# Reading a Tryptophan-Centered Binding Site, Problem by Problem

One tryptophan stands out on this target, a bacterial lyase whose sequence here may be only one domain of the enzyme. Broad, flat and aromatic, it sits among strands with charged residues close by. The binder is a small protein of 64 residues.

Target sequence: MIEPLTPGQGARRVWADSQGAVWVSEWNSGHVSRYQPDTGTWTSWELPGDDPSTYAVYVDDTDTVWLSDFTANALVRFDPTTETFAEFRLPHQPGDVRQILGRSREVWGAESSADHLVLIRPTG

Starting binder sequence: MIVKHYKVNLELVSEDLKKRDGVKEIDSEYLDAIIIDKGNLILKFFKDDDEIEIKLKPEYIKEV

Predicted complex (target, then binder):
Amino acid sequence: MIEPLTPGQGARRVWADSQGAVWVSEWNSGHVSRYQPDTGTWTSWELPGDDPSTYAVYVDDTDTVWLSDFTANALVRFDPTTETFAEFRLPHQPGDVRQILGRSREVWGAESSADHLVLIRPTG
Amino acid sequence: MIVKHYKVNLELVSEDLKKRDGVKEIDSEYLDAIIIDKGNLILKFFKDDDEIEIKLKPEYIKEV
Repeated sequence: MIEPLTPGQGARRVWADSQGAVWVSEWNSGHVSRYQPDTGTWTSWELPGDDPSTYAVYVDDTDTVWLSDFTANALVRFDPTTETFAEFRLPHQPGDVRQILGRSREVWGAESSADHLVLIRPTG
Repeated sequence: MIVKHYKVNLELVSEDLKKRDGVKEIDSEYLDAIIIDKGNLILKFFKDDDEIEIKLKPEYIKEV
């Protein structure tokens, strides 16, 4: 029934933010989408770079959105307030992070194809 | 911002899994996630239909 703005999006992961919005990684479209249940509204943003392929999504305790991008071989941070992306390239390719999880001030990814873990500690 | 990368020592993980559960074969392809449970970091592996979890120990990882 509820359709994202990008048809055939290829949803992979979902995560809720502190406001109850649901964030979805869209593998086929290379978008991250947000669904706001209060209004029934979808909003969508394309990840930077050429032909992004995003799999993991995690929303931290400051409502910053974290994604993986298999094409860029990176973790990607999205700030919904400023609508800006930052890219954090993985040192081994392919890293293939399928799941991002976290706790206060820690964001962890498992690099499935490389026997590696990545940890990000946002400062401030 | 601090970014750290760790190599996982699958040999040590596999040894501890063998002691705990009997013989298990662990490969890099099966590392699925690092998860948080009750303040612990947990390595999660997914092989075929099996989900295998083990609490992260410092000796399992080496910063690279």

That tryptophan is target W108. In the starting design, binder Y6, I34 and L41 all rest against it. Around it lie target R103, the acidic pair E111 and D115, and the strand from L117 to R121, which pairs with the binder's first strand. Structures and binding effects alike are computed here, not measured, and whether any design truly binds is unknown.

Each candidate below applies one or more swaps to the best design so far, which at first is the starting design.

## The first strand and the R103 corner

**Problem.** The first candidate combines I2E and H5E, both on the binder's first strand, with S28Y in a loop. How does predicted affinity respond?

**Solution.** It increases, and all three swaps are carried forward. Binder I2 pairs with target R121 through backbone alone; E2 keeps that pairing and also lies against the R121 side chain. Binder H5 touches target P91 and V118, whereas E5 touches P91, E111 and H116 and hydrogen-bonds to H116 and to the backbone of H92. Y28 loses S28's contact with target D115. Opposite charges at E2 and R121 probably help, though E5 sits uneasily near the like-charged E111, and the three effects cannot be separated.

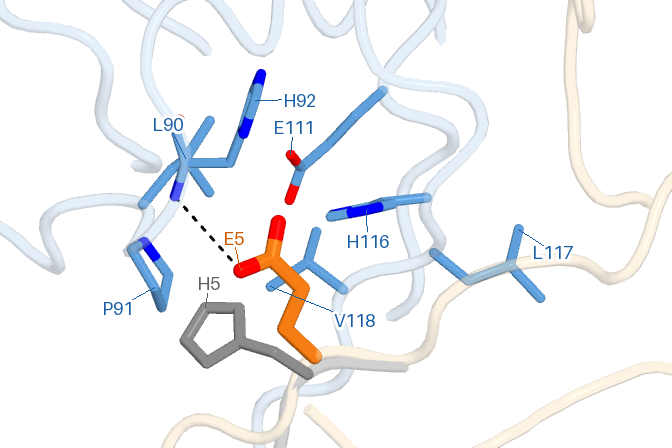
Close-up of H5E with target P91, H92, E111, H116 and V118; the old side chain is gray, the new one orange and the target's residues blue. Dashes in these pictures mark polar contacts in a single prediction; the description keeps to bonds found in a majority of the models.

**Problem.** The next candidate pairs E2R, at the strand's start, with I36L, on the binder's second strand. Is the pair an improvement?

**Solution.** The calculation disfavors it, so E2 and I36 stay. Binder E2 lies against target R121; R2 gives up both that contact and the backbone pairing, keeping only a marginal touch on L119. L36 still meets target R103 but no longer G102. A likely factor is that arginine brings positive charge toward an already positive R121, but I36L may share the blame.

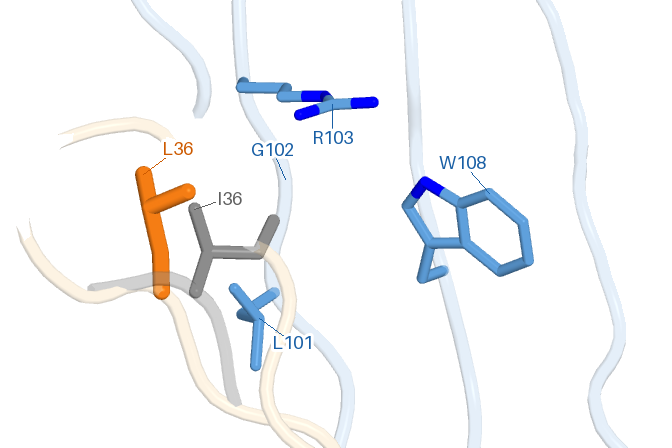
Close-up of I36L with target L101, G102, R103 and W108.

**Problem.** I36P now acts alone at the same second-strand position. What does proline do there?

**Solution.** Predicted affinity increases greatly, and P36 joins the best design so far. Binder I36 covers target G102 and R103; P36 covers both and reaches L101 too. Nearby, the backbone of binder N40 gains a hydrogen bond to R103. The compact, nonpolar ring seems to suit this corner, although such modest changes in contact do not fully explain so large a gain.

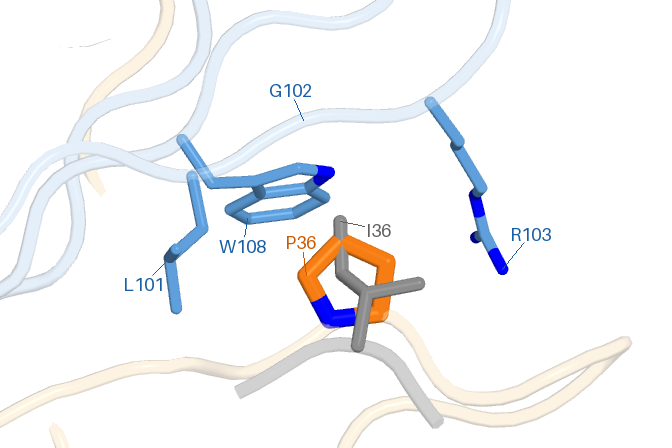
Close-up of I36P with target L101, G102, R103 and W108.

## The middle of the binder's sheet

**Problem.** L31H changes one residue of the second strand, facing target A110 and D115. Can a histidine take leucine's place?

**Solution.** Predicted affinity decreases sharply, and L31 is kept. Leucine packs against A110 and D115 while its backbone hydrogen-bonds to target S112. H31 loses all of this except a faint contact with S112. The probable reason is polarity: histidine is a poorer partner than leucine for the nonpolar A110.

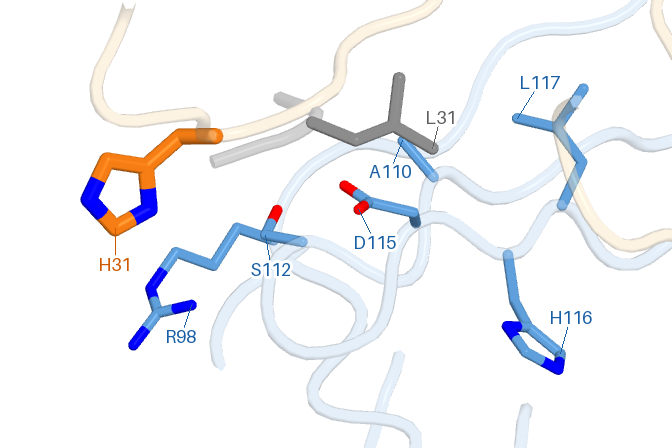
Close-up of L31H with target A110, S112, D115 and L117.

**Problem.** Three swaps come together: P36H on the second strand, L41E on the third and V64H at the chain's end. What is their joint effect?

**Solution.** This candidate is strongly disfavored by the calculation, and none of its swaps is kept. H36 gains packing and a hydrogen bond with target W108 but gives up L101. E41 forms a salt bridge with target R103, yet loses the contact with W108 that L41 had. H64 settles on target H116. One inference is that the new charge pair does not repay the lost nonpolar contact, but the trial cannot say which swap costs most.

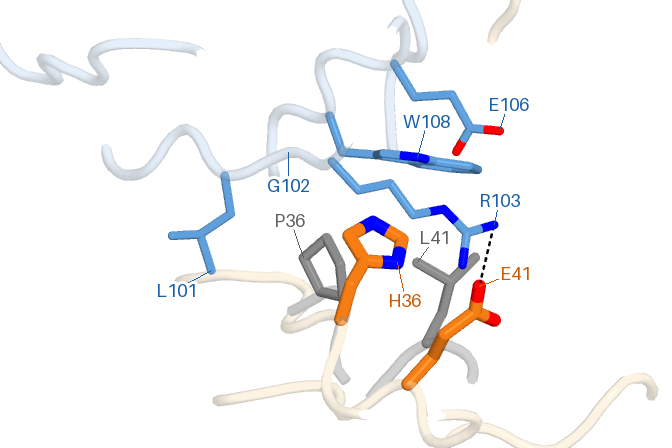
Close-up of P36H and L41E with target L101, G102, R103 and W108.

**Problem.** L43Y, on the third strand, puts an aromatic ring where a leucine meets target L117. Does the larger side chain help?

**Solution.** No: predicted affinity falls steeply, and L43 remains. Y43 still touches L117, so the direct contact survives. The losses are elsewhere, including binder E5's hydrogen bond to target H116 and L31's contact with D115. Tyrosine's extra bulk may disturb its neighbors, but the contacts only hint at this.

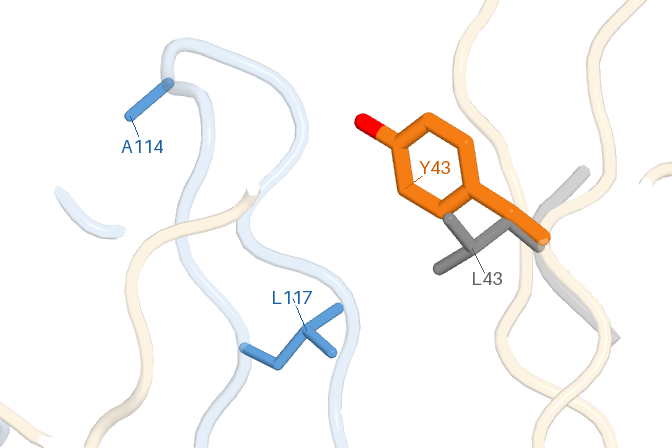
Close-up of L43Y with target A114 and L117.

## From the chain's start to the second strand

**Problem.** K4I and E5N alter neighboring residues of the first strand, one near target L119 and R121, the other near E111 and H116. How does the pair fare?

**Solution.** Predicted affinity increases, and both swaps enter the best design so far. Binder K4 pairs with L119 by backbone and has its charge near the like-charged R121; I4 keeps the pairing and packs on L119. E5 holds H116 but crowds the acidic E111, while N5 hydrogen-bonds to both. Removing two like-charge clashes is a plausible cause, with the credit shared between the swaps.

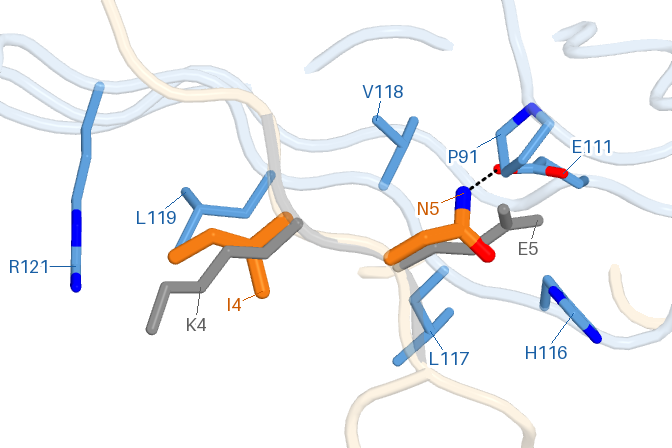
Close-up of E5N and K4I with target P91, E111, H116, L119 and R121.

**Problem.** A candidate joins M1Q at the chain's start with Y30E and P36Y on the second strand. All three change the polarity or size of a side chain. What follows?

**Solution.** A large drop in predicted affinity follows, and the three are set aside. Yet contacts are gained: Q1 hydrogen-bonds to target R77, E30 forms a salt bridge with R98, and Y36 adds W108 along with hydrogen bonds to R103, E106 and W108. Against that, Q1 loses P122, E30 loses S112, and binder L41 lets go of R103. Tyrosine may simply be too large at position 36, but the contacts do not settle the matter.

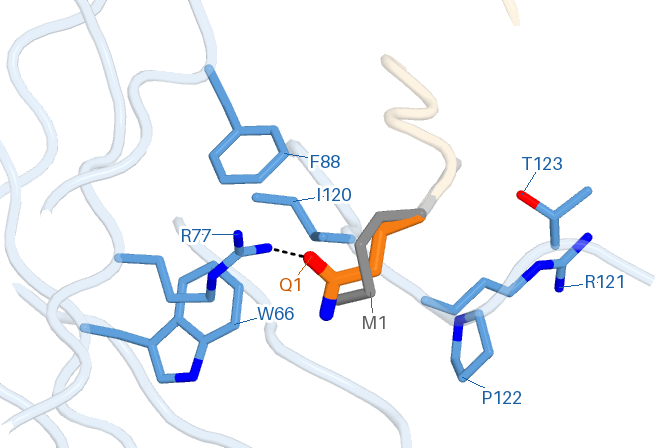
Close-up of M1Q with target W66, R77, F88, I120, R121 and P122.

**Problem.** N5H on the first strand is tried with L31V on the second. Are these close enough substitutes?

**Solution.** The calculation disfavors them heavily, and N5 and L31 stay. H5 keeps its hydrogen bond to target E111 but loses H116 entirely, touching V118 instead. V31 only grazes A110 and S112, and the backbone hydrogen bond to S112 is gone. Valine's smaller side chain probably fills the space near A110 less well, though the share due to each swap is unknown.

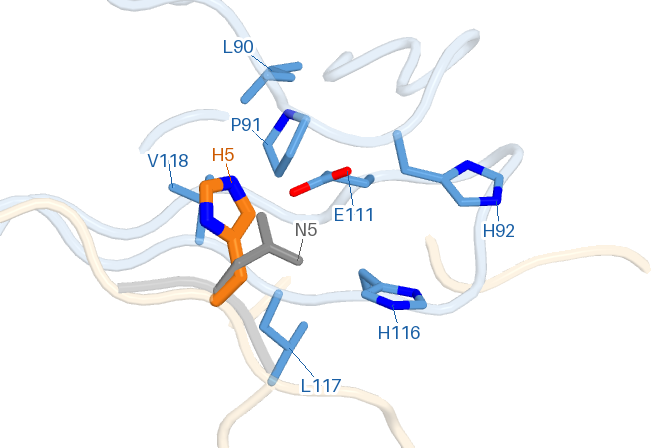
Close-up of N5H with target P91, E111, H116 and V118.

## The third strand and its neighbors

**Problem.** K44I replaces a charged residue at the edge of the third strand, near target Q99. Does a nonpolar side chain serve better?

**Solution.** It does not; predicted affinity decreases, and K44 is retained. Lysine makes only a marginal contact with Q99, and isoleucine makes none. Binder D32 also loses its hydrogen bond to Q99. These small changes explain the result only in part.

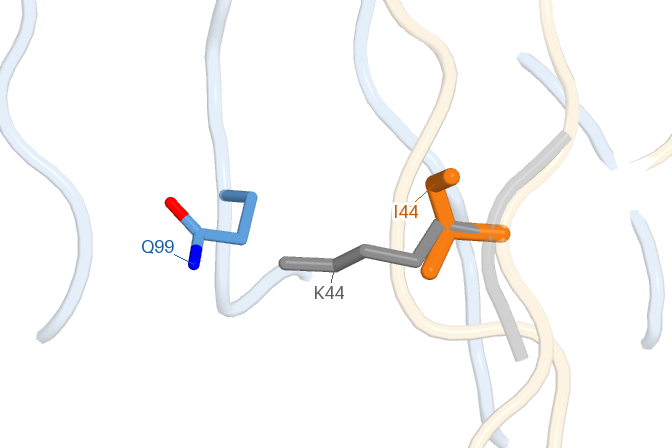
Close-up of K44I with target Q99.

**Problem.** Three swaps enlarge or reshape nonpolar surfaces: Y6W on the first strand, I35L on the second and V64L at the end. What is the verdict?

**Solution.** Together they are strongly disfavored by the calculation, and the best design so far is unchanged. W6 keeps all of Y6's contacts with target W108 and L117. L35 adds G102 and W108 to L101, and L64 packs on H116. Meanwhile binder P36 loses L101, I34 loses G109, and D32 loses its hydrogen bond to Q99. Added bulk may be displacing these neighbors, but no single swap can be blamed.

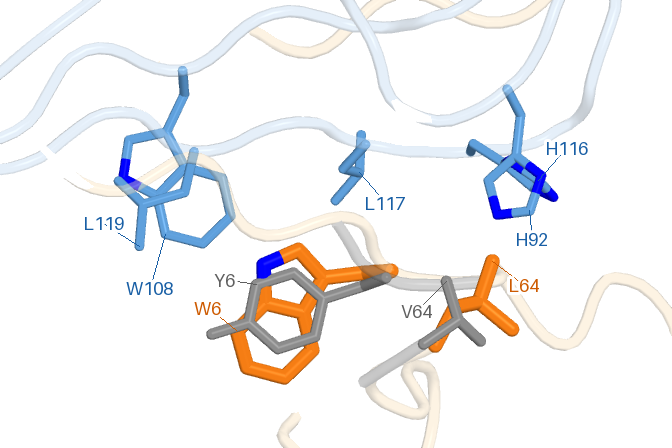
Close-up of Y6W and V64L with target W108, H116 and L117.

**Problem.** A33L on the second strand joins N40L and L41G on the third. How does this exchange of large and small side chains turn out?

**Solution.** Poorly: predicted affinity decreases by a wide margin, and all three are dropped. L33 leaves target Q99 for W108 and L117. N40's backbone hydrogen bond to R103 disappears, and G41 loses L41's packing on R103 and W108. Glycine has no side chain with which to cover that tryptophan, a likely part of the cost.

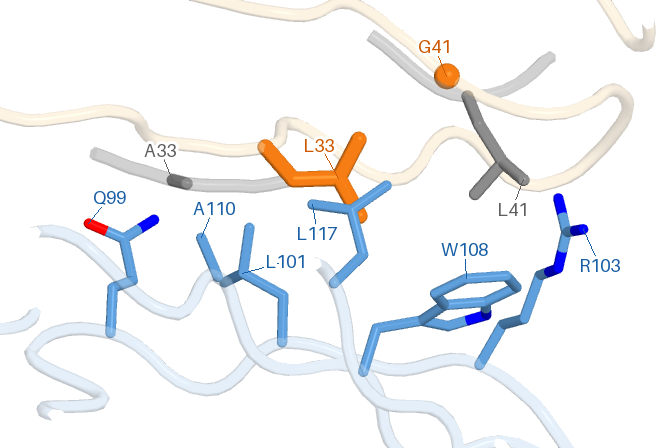
Close-up of A33L and L41G with target Q99, L101, R103, W108 and L117.

**Problem.** I4F enlarges a first-strand residue while L43A shrinks one on the third strand. Do they compensate for each other?

**Solution.** Apparently not, since predicted affinity drops far below that of the best design so far, which keeps I4 and L43. F4 retains target L119 and adds R121, but binder E2 loses its packing and salt bridge with that same R121. A43 no longer reaches L117. Phenylalanine's size may push E2 aside, and alanine is too short to replace leucine's contact; the two effects remain entangled.

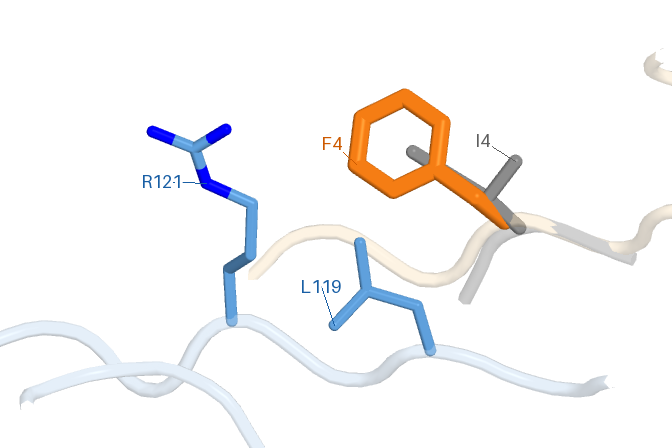
Close-up of I4F with target L119 and R121.

## The paired strands and the first helix

**Problem.** K7W on the first strand is combined with Y30F and P36H on the second. What happens to the prediction?

**Solution.** Predicted affinity is much lower, and K7, Y30 and P36 stay. W7 still packs on target H116, F30 keeps S112 but loses R98, and H36 gains a hydrogen bond to the backbone of G102 while losing L101. Binder N5 also loses its hydrogen bond to H116. Exchanging nonpolar proline for polar histidine may contribute, but the cause cannot be assigned.

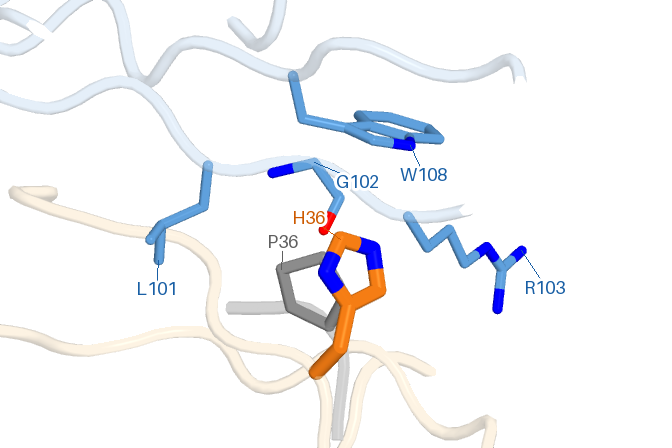
Close-up of P36H with target L101, G102, R103 and W108.

**Problem.** E2F and Y6S change the first strand, and Y30L the second. Can the interface absorb all three?

**Solution.** The calculation disfavors them by a large margin, so the earlier residues remain. It also gives no reliable placement of this variant on the target, leaving no new contacts to compare. What is at stake is clear: E2's salt bridge with target R121, Y6's packing on W108 and L117, and Y30's contacts with R98 and S112. Losing the negative charge opposite R121 is one plausible cost among several.

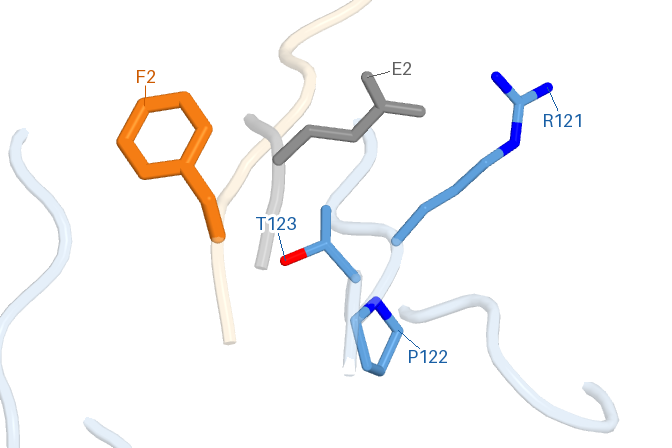
Close-up of E2F with target R121, P122 and T123.

**Problem.** E2I, Y6F and V8I make the first strand more nonpolar. Is that a gain?

**Solution.** Predicted affinity decreases, though less severely than for the previous candidate, and nothing is carried forward. I2 keeps its backbone pairing and its packing on target R121 and T123 but forfeits the salt bridge. F6 and I8 preserve the contacts of Y6 and V8. The missing charge pair is the clearest direct loss, while binder N5 also drops its hydrogen bond to H116.

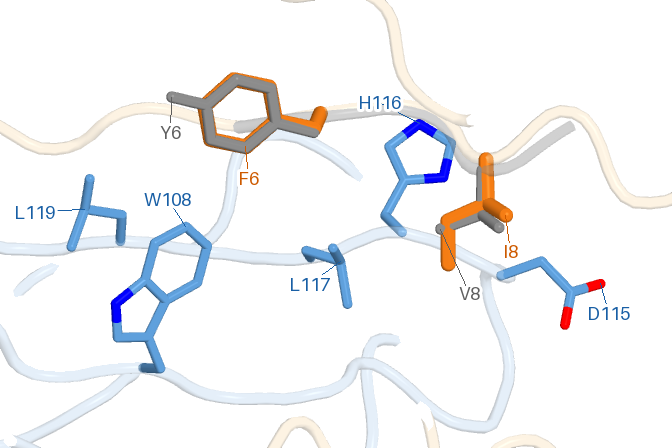
Close-up of Y6F and V8I with target W108, D115, H116 and L117.

**Problem.** L31A and I34V trim two nonpolar residues of the second strand. How much does size matter here?

**Solution.** The pair is strongly disfavored by the calculation, and L31 and I34 are kept. A31 holds the backbone hydrogen bond to target S112 but loses A110. V34 keeps W108 and L117 while trading G109 for A110. Reduced nonpolar bulk is the likely theme, without showing which trim matters more.

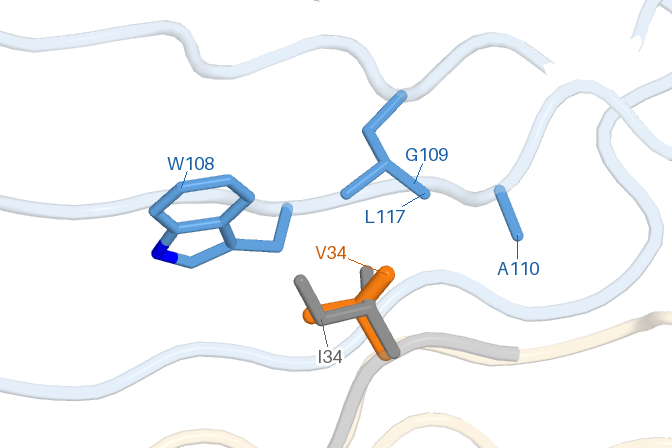
Close-up of I34V with target W108, G109, A110 and L117.

**Problem.** N5L on the first strand comes with L10D in the first helix, which faces target D115. What does the calculation make of them?

**Solution.** Predicted affinity falls greatly, and neither swap is adopted. The modelled position is too uncertain for its contacts to be read. Leucine cannot offer N5's side-chain hydrogen bonds to target E111 and H116, and L10D would introduce an acid where the target already has one. Either could contribute.

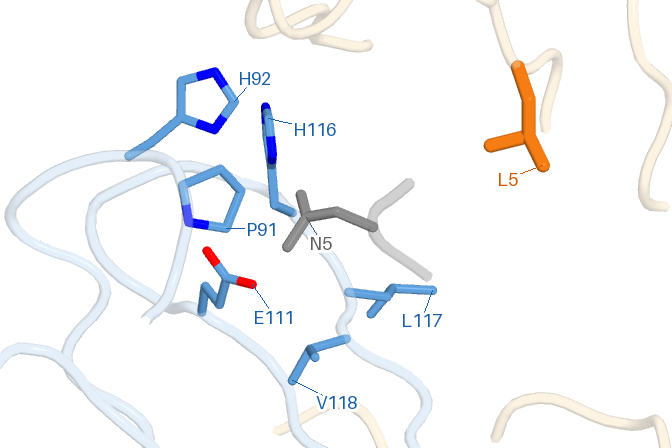
Close-up of N5L, laid onto the earlier design's pose, with target P91, E111, H116 and V118.

**Problem.** L10T tests the same helix position alone, with a small, uncharged polar residue. Does it matter?

**Solution.** Hardly: predicted affinity is essentially unchanged, and L10 stays. T10 still packs on target D115. Binder L31 gains a contact with D115 while E2 loses one with T123. The position seems to tolerate a neutral residue of either polarity.

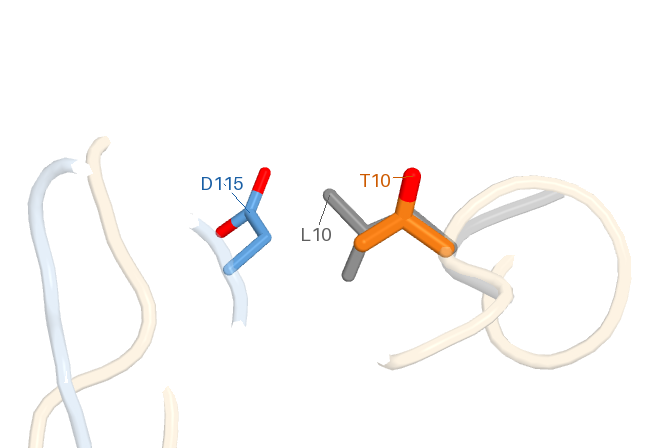
Close-up of L10T with target D115.

The overall best design is therefore the one carrying I2E, K4I, H5N, S28Y and P36, the last replacing I36. Its predicted affinity is far above that of the starting design.

Final binder sequence: MEVINYKVNLELVSEDLKKRDGVKEIDYEYLDAIIPDKGNLILKFFKDDDEIEIKLKPEYIKEV

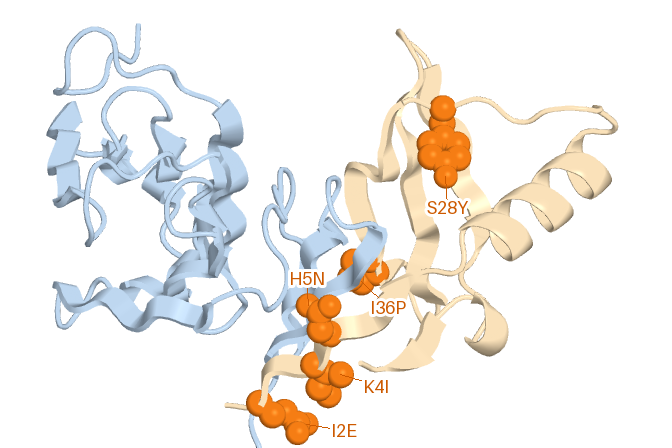
The whole final complex, with the target pale blue, the binder pale orange and the side chains that differ from the start shown as orange spheres.

## What this target wants from a binder

The predictions favor a first strand that pairs with target L117, L119 and R121 and carries side chains matched to each neighbor. Position 2 appears to want an acid opposite R121; arginine, phenylalanine and isoleucine all fare worse there, though always in company. Position 4 suits isoleucine over L119, and position 5 suits asparagine, neutral and able to hydrogen-bond with both E111 and H116. Those two arrived together, so their separate worth is unknown.

On the second strand, proline at position 36 has the firmest support, having been tested alone against isoleucine. Leucine at 31 also looks important: histidine alone is costly, and valine and alanine fail in combinations. Position 34 probably prefers isoleucine's fuller packing near W108.

On the third strand, leucine at 43 is clearly preferred to tyrosine, and alanine fails in company. Leucine at 41 seems useful as a nonpolar cover for W108 and R103. Lysine at 44 is worth keeping despite its slight contact, while position 10 accepts leucine or threonine.

The predictions advise against placing like charges beside R121 or E111, trimming the nonpolar residues around A110 and W108, or adding bulk at position 43. They also caution against counting new contacts as progress: several candidates gain hydrogen bonds or salt bridges and still lose predicted affinity.